# Designing a nanobody against a peptidase M28 domain-containing protein

The target is a peptidase M28 domain-containing protein from a marine sediment metagenome.

Target sequence: MTTKYILEGKTPKPVDNILEWGRWFETADRKVAYTKMWLDVNVSTVFLGLDHSFGRGTPILFETMIFGGKQDDYQERYHTWEEAEVGHKQACILSEGNFFEFLYTLLKVAFGPRAKKGD

Starting nanobody, numbered sequentially along the chain: EVQLLESGGGLVQAGDSLRLSCAASGRTSDVNIMGWFRQAPGKEREFVAAITRSGRRTYYADSVKGRFTISRDNAKNTVYLQMNSLKPEDTAIYYCAAGVDGSSDEIGIKLYYDYWGQGTQVTVSS

Predicted starting complex, target first:
């Protein structure tokens, strides 16, 4: 049972030859999506090239990670490129909470008990 | 652009410890991962260790697990490699690297680095 995959377009294809697999990764672009969010938060979705579903049958070949913010270290994995695109957008939406929380904190400082003192 | 400057290399005896530093400058907010690689004379460059921007995930080559520790100080944009129980086999030029590709998988951790330092020599004598 093969655990190594390459992409043909957006479609994962199994490959048994380790040299062919290695050559593919030296030159290929495995990125599905990358988004820079507010407050130095980054969302990255890529093709993995190794099947993370050992013993399950349906290969797990894509991953989203979030770097920074409250969702730092977020990890979600997918079977297909199309699932990964949807997952990327969902991770970006989740990450928007960092900005809204920052804005709430600013408003609390500006209009909270301290801001009303001594007027 | 990101610039990387390694320091802390030198000549030590087997069993000694050494701490490498890598200072990053430039557009460091684009960097999601930083790592250490090494190249001994006559050998291919090999992965040693990596750390995510937050420091919450770390990765090690099997040959250094338990002896080397990667860490970072984000206030200084600096990554460290603490090398304990050094062996002659650890003799190499050590390179700092930085990458935008933020995959946590073992392929991405070993391959996709966009920026490289000039290297610092570590020599471990018997």
């Amino acid at each position: 049972m093969t655990t190594k995959y390459i992409l043909e377009g957006k479609t994962p294809k199994p490959v048994d030859n380790i040299l062919e697999w290695g050559r593919w990764f030296e030159t290929a672009d495995r990125k599905v999506a990358y988004t820079k969010m507010w407050l130095d938060v980054n969302v990255s979705t890529v093709f993995l090239g190794l099947d993370h579903s050992f013993g399950r049958g349906t290969p797990i070949l894509f991953e989203t990670m979030i770097f920074g913010g409250k969702q730092d270290d977020y990890q979600e994995r997918y079977h297909t490129w199309e699932e990964a695109e949807v997952g990327h957008k969902q991770a970006c939406i989740l990450s928007e909470g960092n900005f809204f929380e920052f804005l709430y904190t600013l408003l609390k400082v500006a209009f909270g008990p301290r801001a009303k003192k001594g007027d | 652009e990101v610039q990387l400057l390694e320091s802390g290399g030198g000549l030590v005896q087997a069993g000694d410890s050494l701490r490498l530093s890598c200072a990053a400058s430039g557009r460091t907010s684009d960097v999601n991962i930083m790592g250490w690689f090494r190249q001994a004379p006559g050998k291919e460059r090999e992965f040693v260790a990596a750390i995510t921007r937050s420091g919450r995930r770390t990765y090690y080559a099997d040959s250094v697990k338990g002896r080397f520790t990667i860490s970072r100080d984000n206030a200084k944009n600096t990554v460290y490699l603490q090398m304990n129980s050094l062996k002659p086999e650890d003799t190499a030029i050590y390179y700092c690297a930085a990458g935008v590709d933020g995959s946590s998988d073992e392929i991405g951790i070993k391959l996709y680095y966009d920026y490289w330092g000039q290297g610092t020599q570590v020599t471990v004598s018997s």

All structures and binding effects described here are predicted by computation, and none has been measured in the laboratory.

## CDR3 and the target surface around Phe25 and Arg30

The first step, p.Gly108Phe in the binder's CDR3, is predicted to bind worse than the starting design, which remains the baseline. Gly108 only grazes target Arg30, and the new ring finds no stable partner. The pose shifts, and binder Arg53 and Arg56 lose hydrogen bonds to the target backbone, although Arg53 gains other contacts. The loop in this form seems to accommodate the ring poorly.

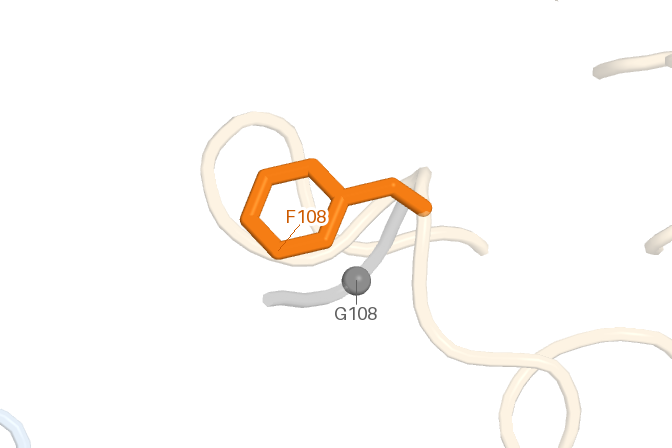
The p.Gly108Phe site, with the old binder overlaid on the new pose, has no target residue near enough to draw; close-ups show the old residue in gray, the new in orange and the target in blue. Dashes in these pictures mark polar contacts in a single prediction; the text goes by what most predictions agree on, which may be fewer bonds.

With p.Ile107Ala comes a large predicted loss, and the baseline stands. Ile107 lies against target Trp21, Phe25, Gly49 and Leu50, a mostly hydrophobic patch, whereas alanine reaches only Trp21 and Leu50. The salt bridge from binder Asp105 to target Arg30 also disappears. A methyl group is probably too small to fill the patch and steady the loop.

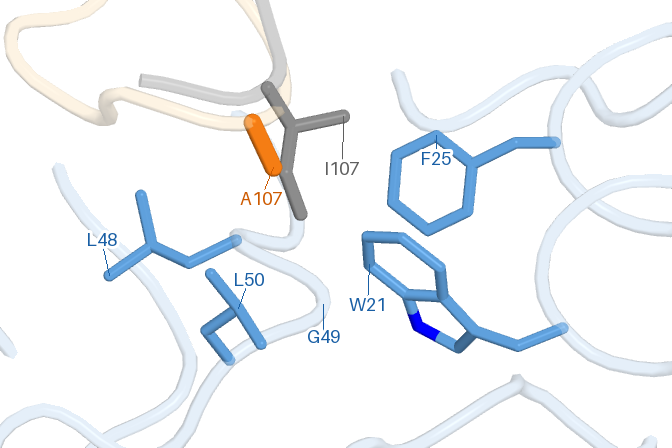
The p.Ile107Ala site with target Trp21, Phe25, Leu48, Gly49 and Leu50.

Together, p.Asp101Leu and p.Tyr112Gly are predicted to bind better, and both enter the baseline. Asp101 hardly meets target Val46, while leucine packs against Val46 and Lys31, whose long hydrocarbon stem can suit a nonpolar neighbor. Gly112 gives up the tyrosine's packing on target Arg30 and its hydrogen bond to the Phe25 backbone. Binder Leu111 now settles against Phe25, and Ser104 gains a hydrogen bond to target Arg77, though Asp105 loses its salt bridge. Neither mutation is tested alone, so the gain belongs to the pair.

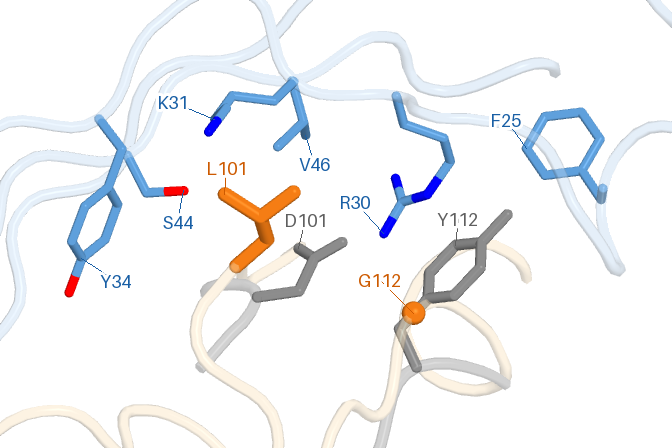
The p.Asp101Leu and p.Tyr112Gly sites with target Phe25, Arg30, Lys31, Tyr34, Ser44 and Val46.

On this new baseline, p.Gly108Phe leaves predicted binding essentially unchanged and is not kept. This time the ring rests on target Arg30 and Val46, where glycine makes only a glancing contact with Arg30. The changes at 101 and 112 may have made room for it, but added contact need not bring a net benefit.

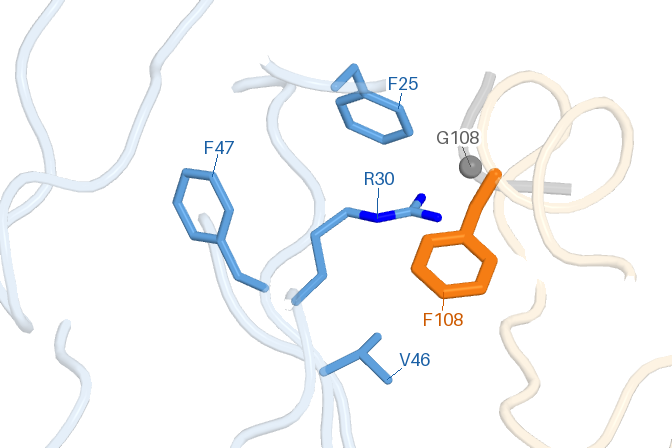
The p.Gly108Phe site with target Phe25, Arg30, Val46 and Phe47.

The next step, p.Leu111Val, yields a predicted gain and is carried forward. Leucine and valine both pack against target Phe25. Elsewhere, the backbone of binder Gly102 forms a hydrogen bond to target Ser44, while Ile107 loses touch with target Leu50. The shorter, β-branched side chain may seat the loop differently, but the local contacts do not explain the result.

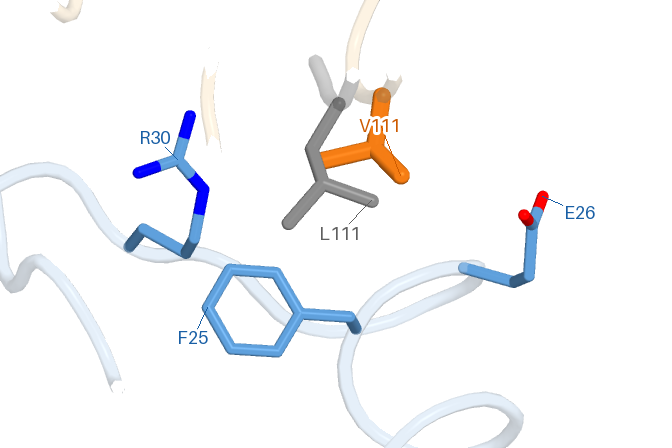
The p.Leu111Val site with target Phe25, Glu26 and Arg30.

## CDR1 and CDR2 beside target Phe67

In CDR1, p.Asn32Val is predicted to bind worse, so asparagine stays. Its amide forms hydrogen bonds with target Tyr34 and Asn42, and the residue also packs against Asn42 and Phe67. Valine preserves that packing but has no polar group for the bonds. Binder Ile33 and Val100 also lose their contacts with target Phe67 and Tyr34, respectively. Despite its aromatic neighbors, the site appears to need a polar side chain.

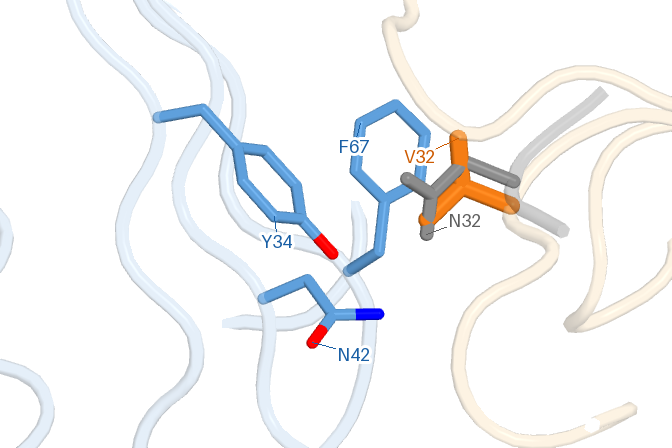
The p.Asn32Val site with target Tyr34, Asn42 and Phe67.

A large predicted loss follows p.Arg53Met in CDR2, and the baseline is unchanged. Arg53 donates hydrogen bonds to the backbone of target Asp40 and Phe67, pairs with the Asp40 carboxylate and lies against the Phe67 side chain. Methionine, long but uncharged, holds no lasting contact with the target. The guanidinium group is therefore the likely anchor here.

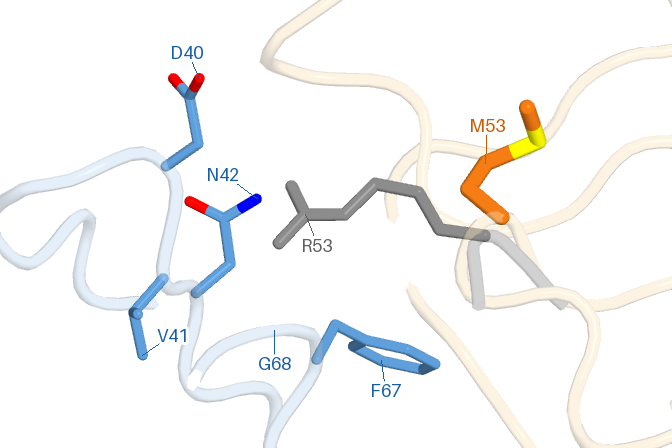
The p.Arg53Met site with target Asp40, Val41, Asn42, Phe67 and Gly68.

## The target's helix and neighboring strands

The combination of p.Ile107Val and p.Gly108Phe is predicted to bind better and becomes the baseline. Ile107 has been packing only on target Trp21, while valine reaches both Trp21 and Leu50. In place of glycine's faint contact, Phe108 packs against target Phe25, Arg30 and Val46, and its backbone forms a hydrogen bond to Arg30. Binder Ser103 and Asp105 gain hydrogen bonds to target Glu63 and His52, respectively. Phe108 has now accompanied a loss, no change and a gain, which suggests that its value depends on its neighbors. Both 107 and 111 differ from its previous test, so the contributions cannot be separated.

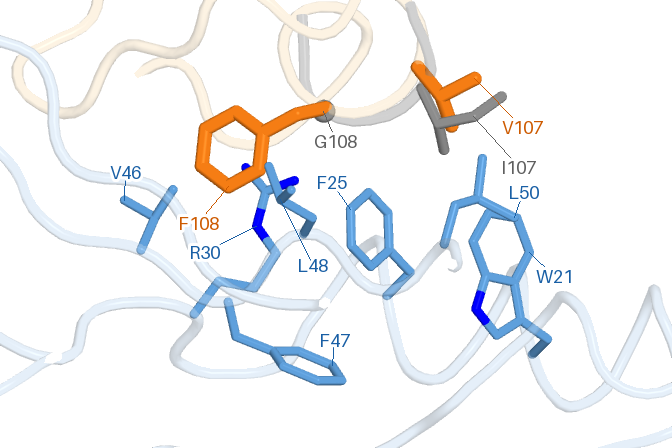
The p.Ile107Val and p.Gly108Phe sites with target Trp21, Phe25, Arg30, Val46, Phe47, Leu48 and Leu50.

Pairing p.Asn32Phe with p.Phe108Val produces a large predicted loss, and neither is retained. Phe32 packs on target Met65 and Phe67 but forfeits the hydrogen bonds to Tyr34 and Asn42. Val108 touches target Phe25 and Leu48, abandoning Arg30 and Val46, and binder Val111 loses its backbone hydrogen bond to Arg30. Either mutation could be responsible, though the missing bonds at 32 echo the result with valine there.

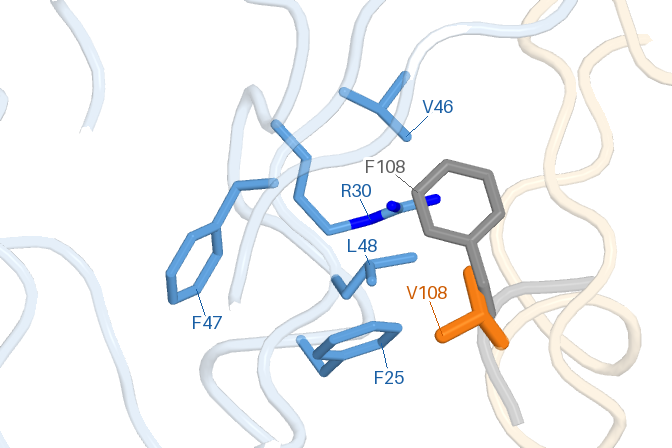
The p.Phe108Val site with target Phe25, Arg30, Val46, Phe47 and Leu48.

The mutation p.Gly102His is predicted to bind far worse, so glycine remains. Gly102 sits close enough to the target for its backbone to form a hydrogen bond with Ser44. Histidine loses this bond and leans on target Phe67 instead, while binder Phe108 loses its packing on Phe25 and its bond to Arg30. A bulky side chain here probably displaces the loop from its close fit against the strand.

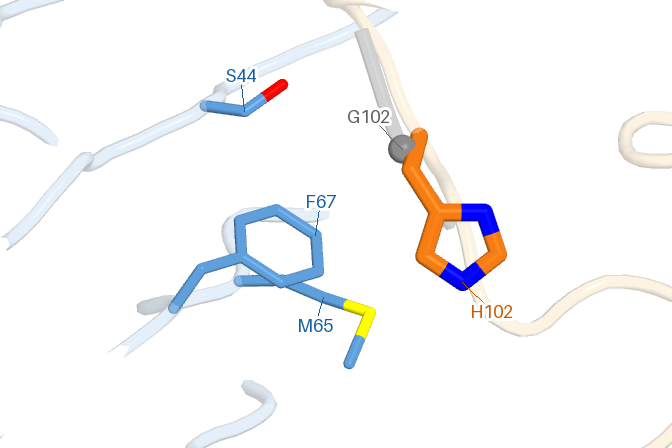
The p.Gly102His site with target Ser44, Met65 and Phe67.

Predicted binding is about the same after p.Lys110Arg, and the baseline keeps lysine. Neither residue makes a persistent contact with the target, and the exchange preserves the positive charge, so little at the interface has reason to change.

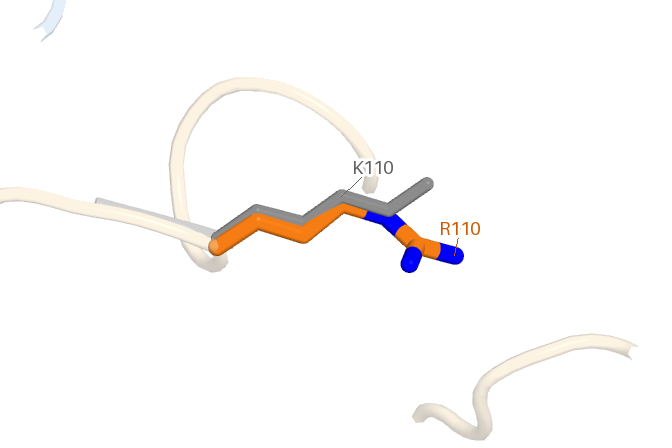
The p.Lys110Arg site, with no target residue close enough to be shown.

Two exchanges between isomers, p.Ile33Leu and p.Leu101Ile, give a large predicted loss and are discarded. Ile33 brushes target Phe67, a contact that leucine does not sustain. Leu101 spans target Lys31, Tyr34 and Val46, but isoleucine keeps only Lys31, and binder Phe108 again loses its Phe25 packing and Arg30 bond. The share of each mutation is unknown, but with size and hydrophobicity conserved, the position of the side-chain branch seems to matter.

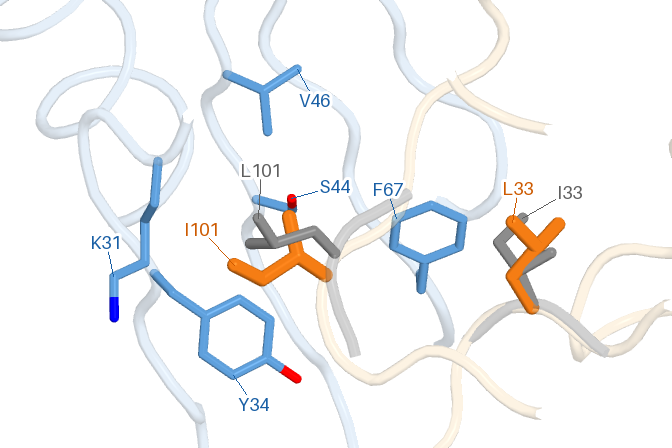
The p.Ile33Leu and p.Leu101Ile sites with target Lys31, Tyr34, Ser44, Val46 and Phe67.

## CDR3 and the region around target His52

Reversing a charge with p.Asp105Lys is predicted to make binding much worse, and aspartate is retained. Asp105 both packs against target His52 and forms a hydrogen bond with it, whereas lysine keeps only the packing. A positive charge may also be unwelcome near target Arg77. The effects reach CDR1, where binder Ser29 loses its contacts with target Asp40 and Asn42. New salt bridges from binder Arg53 and Glu106 evidently do not compensate.

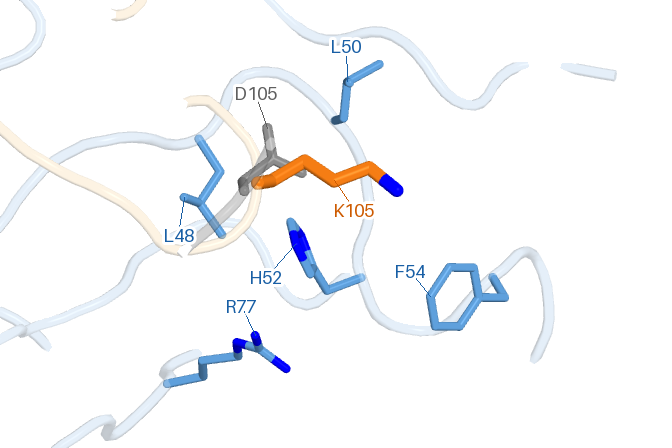
The p.Asp105Lys site with target Leu48, Leu50, His52, Phe54 and Arg77.

The step combining p.Val107Tyr and p.Phe108Gly is predicted to bind worse, leaving the baseline as it is. Tyr107 adds target Phe25 to the Trp21 and Leu50 contacts made by valine. Gly108 keeps the backbone hydrogen bond to target Arg30 but loses all of the ring's packing, and binder Ser103 and Val111 lose hydrogen bonds. An aromatic ring at 107 apparently does not replace one at 108, although tyrosine is not tested alone.

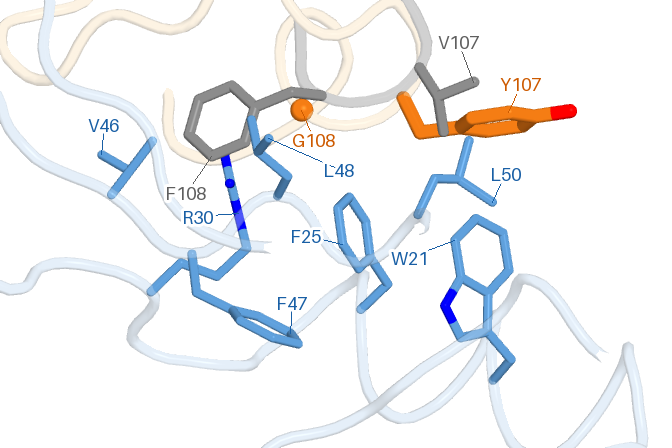
The p.Val107Tyr and p.Phe108Gly sites with target Trp21, Phe25, Arg30, Val46, Phe47, Leu48 and Leu50.

## CDR3 from base to tip, with CDR1

At the base of CDR3, p.Gly99Ala brings a predicted gain and joins the baseline. Neither glycine nor alanine has a steady contact with the target. The new contacts are in CDR1, where binder Ser29 gains a hydrogen bond to target Asp40 and Ile33 packs on target Phe67. Alanine restricts the backbone more than glycine does and may help hold the loops in place, but this indirect explanation is only an inference.

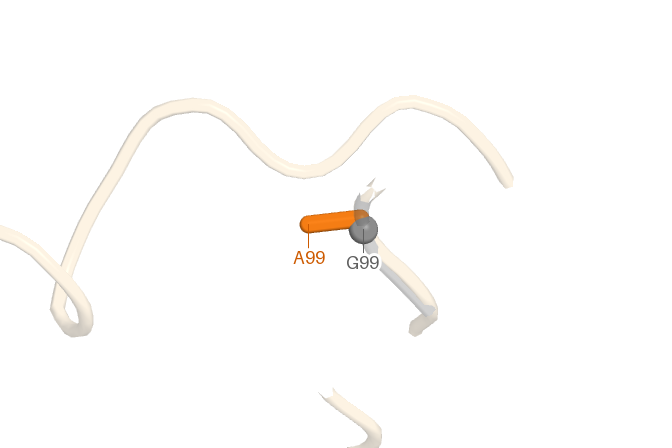
The p.Gly99Ala site, with no target residue within drawing distance.

With p.Asn32Trp and p.Phe108Glu, the design is predicted to bind far worse, and both are rejected. No reliable binding pose emerges, so the new contacts cannot be described. Tryptophan replaces the small amide that bonds to target Tyr34 and Asn42, and glutamate puts a charge where a ring packs against target Phe25, Arg30 and Val46. Either change could plausibly disrupt the fit.

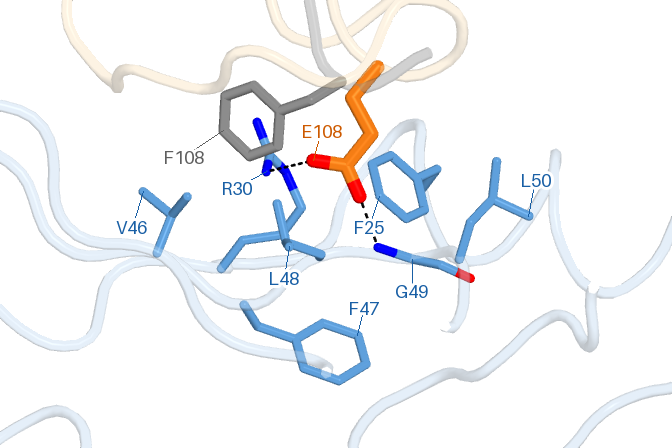
The p.Phe108Glu site with target Phe25, Arg30, Val46, Phe47, Leu48, Gly49 and Leu50.

Introducing p.Ser104Val and p.Asp105Phe leads to a large predicted loss, so the baseline holds. Ser104 makes side-chain hydrogen bonds to target Glu63, Gln75 and Arg77, while valine retains only the backbone bond to Glu63 and the packing on Met65. Phe105 touches target His52 but lacks aspartate's hydrogen bond to it and its contact with Leu48. Binder Ser29 also detaches from target Asp40 and Asn42. The two effects cannot be separated, but nonpolar side chains seem a poor match for these polar partners.

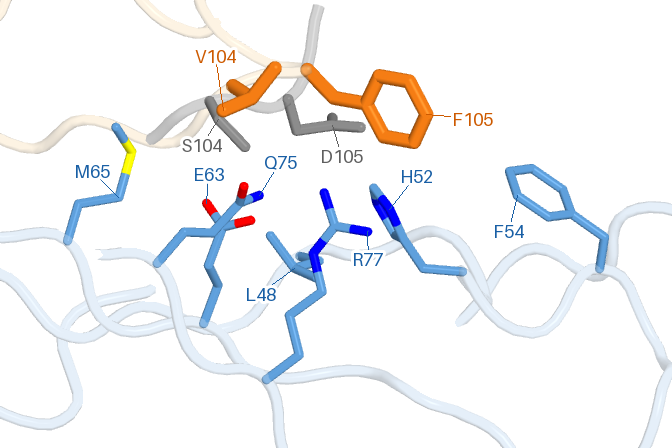
The p.Ser104Val and p.Asp105Phe sites with target Leu48, His52, Phe54, Glu63, Met65, Gln75 and Arg77.

## The resulting design

The best design is the baseline established by p.Gly99Ala, which also carries p.Asp101Leu, p.Ile107Val, p.Gly108Phe, p.Leu111Val and p.Tyr112Gly. All these mutations lie in CDR3. It is predicted to bind far better than the starting nanobody, and its interface is modelled with confidence.

Final sequence: EVQLLESGGGLVQAGDSLRLSCAASGRTSDVNIMGWFRQAPGKEREFVAAITRSGRRTYYADSVKGRFTISRDNAKNTVYLQMNSLKPEDTAIYYCAAAVLGSSDEVFIKVGYDYWGQGTQVTVSS

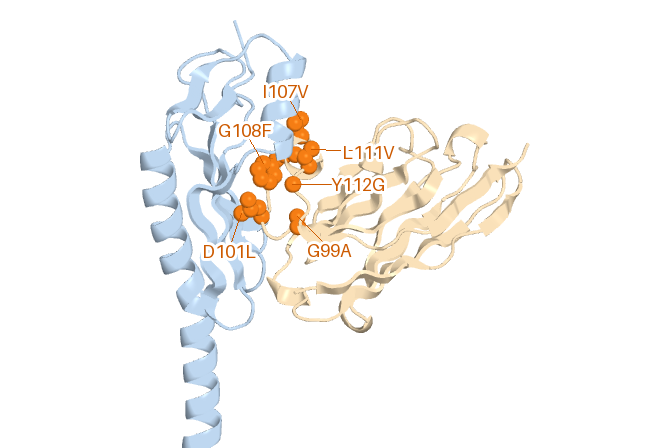
The final complex, with the target in pale blue, the binder in pale orange and the side chains that differ from the start as orange spheres.

## What this target wants from a binder

The predictions favor closely fitted hydrophobic side chains in CDR3: Leu101 against target Lys31 and Val46, Val107 against Trp21 and Leu50, and Val111 against Phe25 and Glu26. Phe108 suits the surface formed by target Phe25, Arg30 and Val46, but is favored only in company with the other loop changes. Alanine is preferred to glycine at binder position 99, while 110 accepts lysine or arginine.

Around this packing, the predictions favor keeping the polar contacts. Binder Asn32 supplies an amide for target Tyr34 and Asn42, and Arg53 a guanidinium for the backbone of Asp40 and Phe67. Binder Ser104 offers a hydroxyl to target Glu63, Gln75 and Arg77, Asp105 a carboxylate to His52, and Gly102 its backbone to Ser44. The salt bridges from binder Asp30 to target Lys36, and from binder Arg56 and Arg57 to target Asp72 and Asp73, are present in both the starting and final models, though no step tests them.

The changes to avoid, on these predictions, are nonpolar replacements at 32 or 53, bulk at 102, lysine at 105 and truncation to alanine at 107. Making 104 and 105 nonpolar together is also disfavored, as is exchanging the isomers at 33 and 101 together.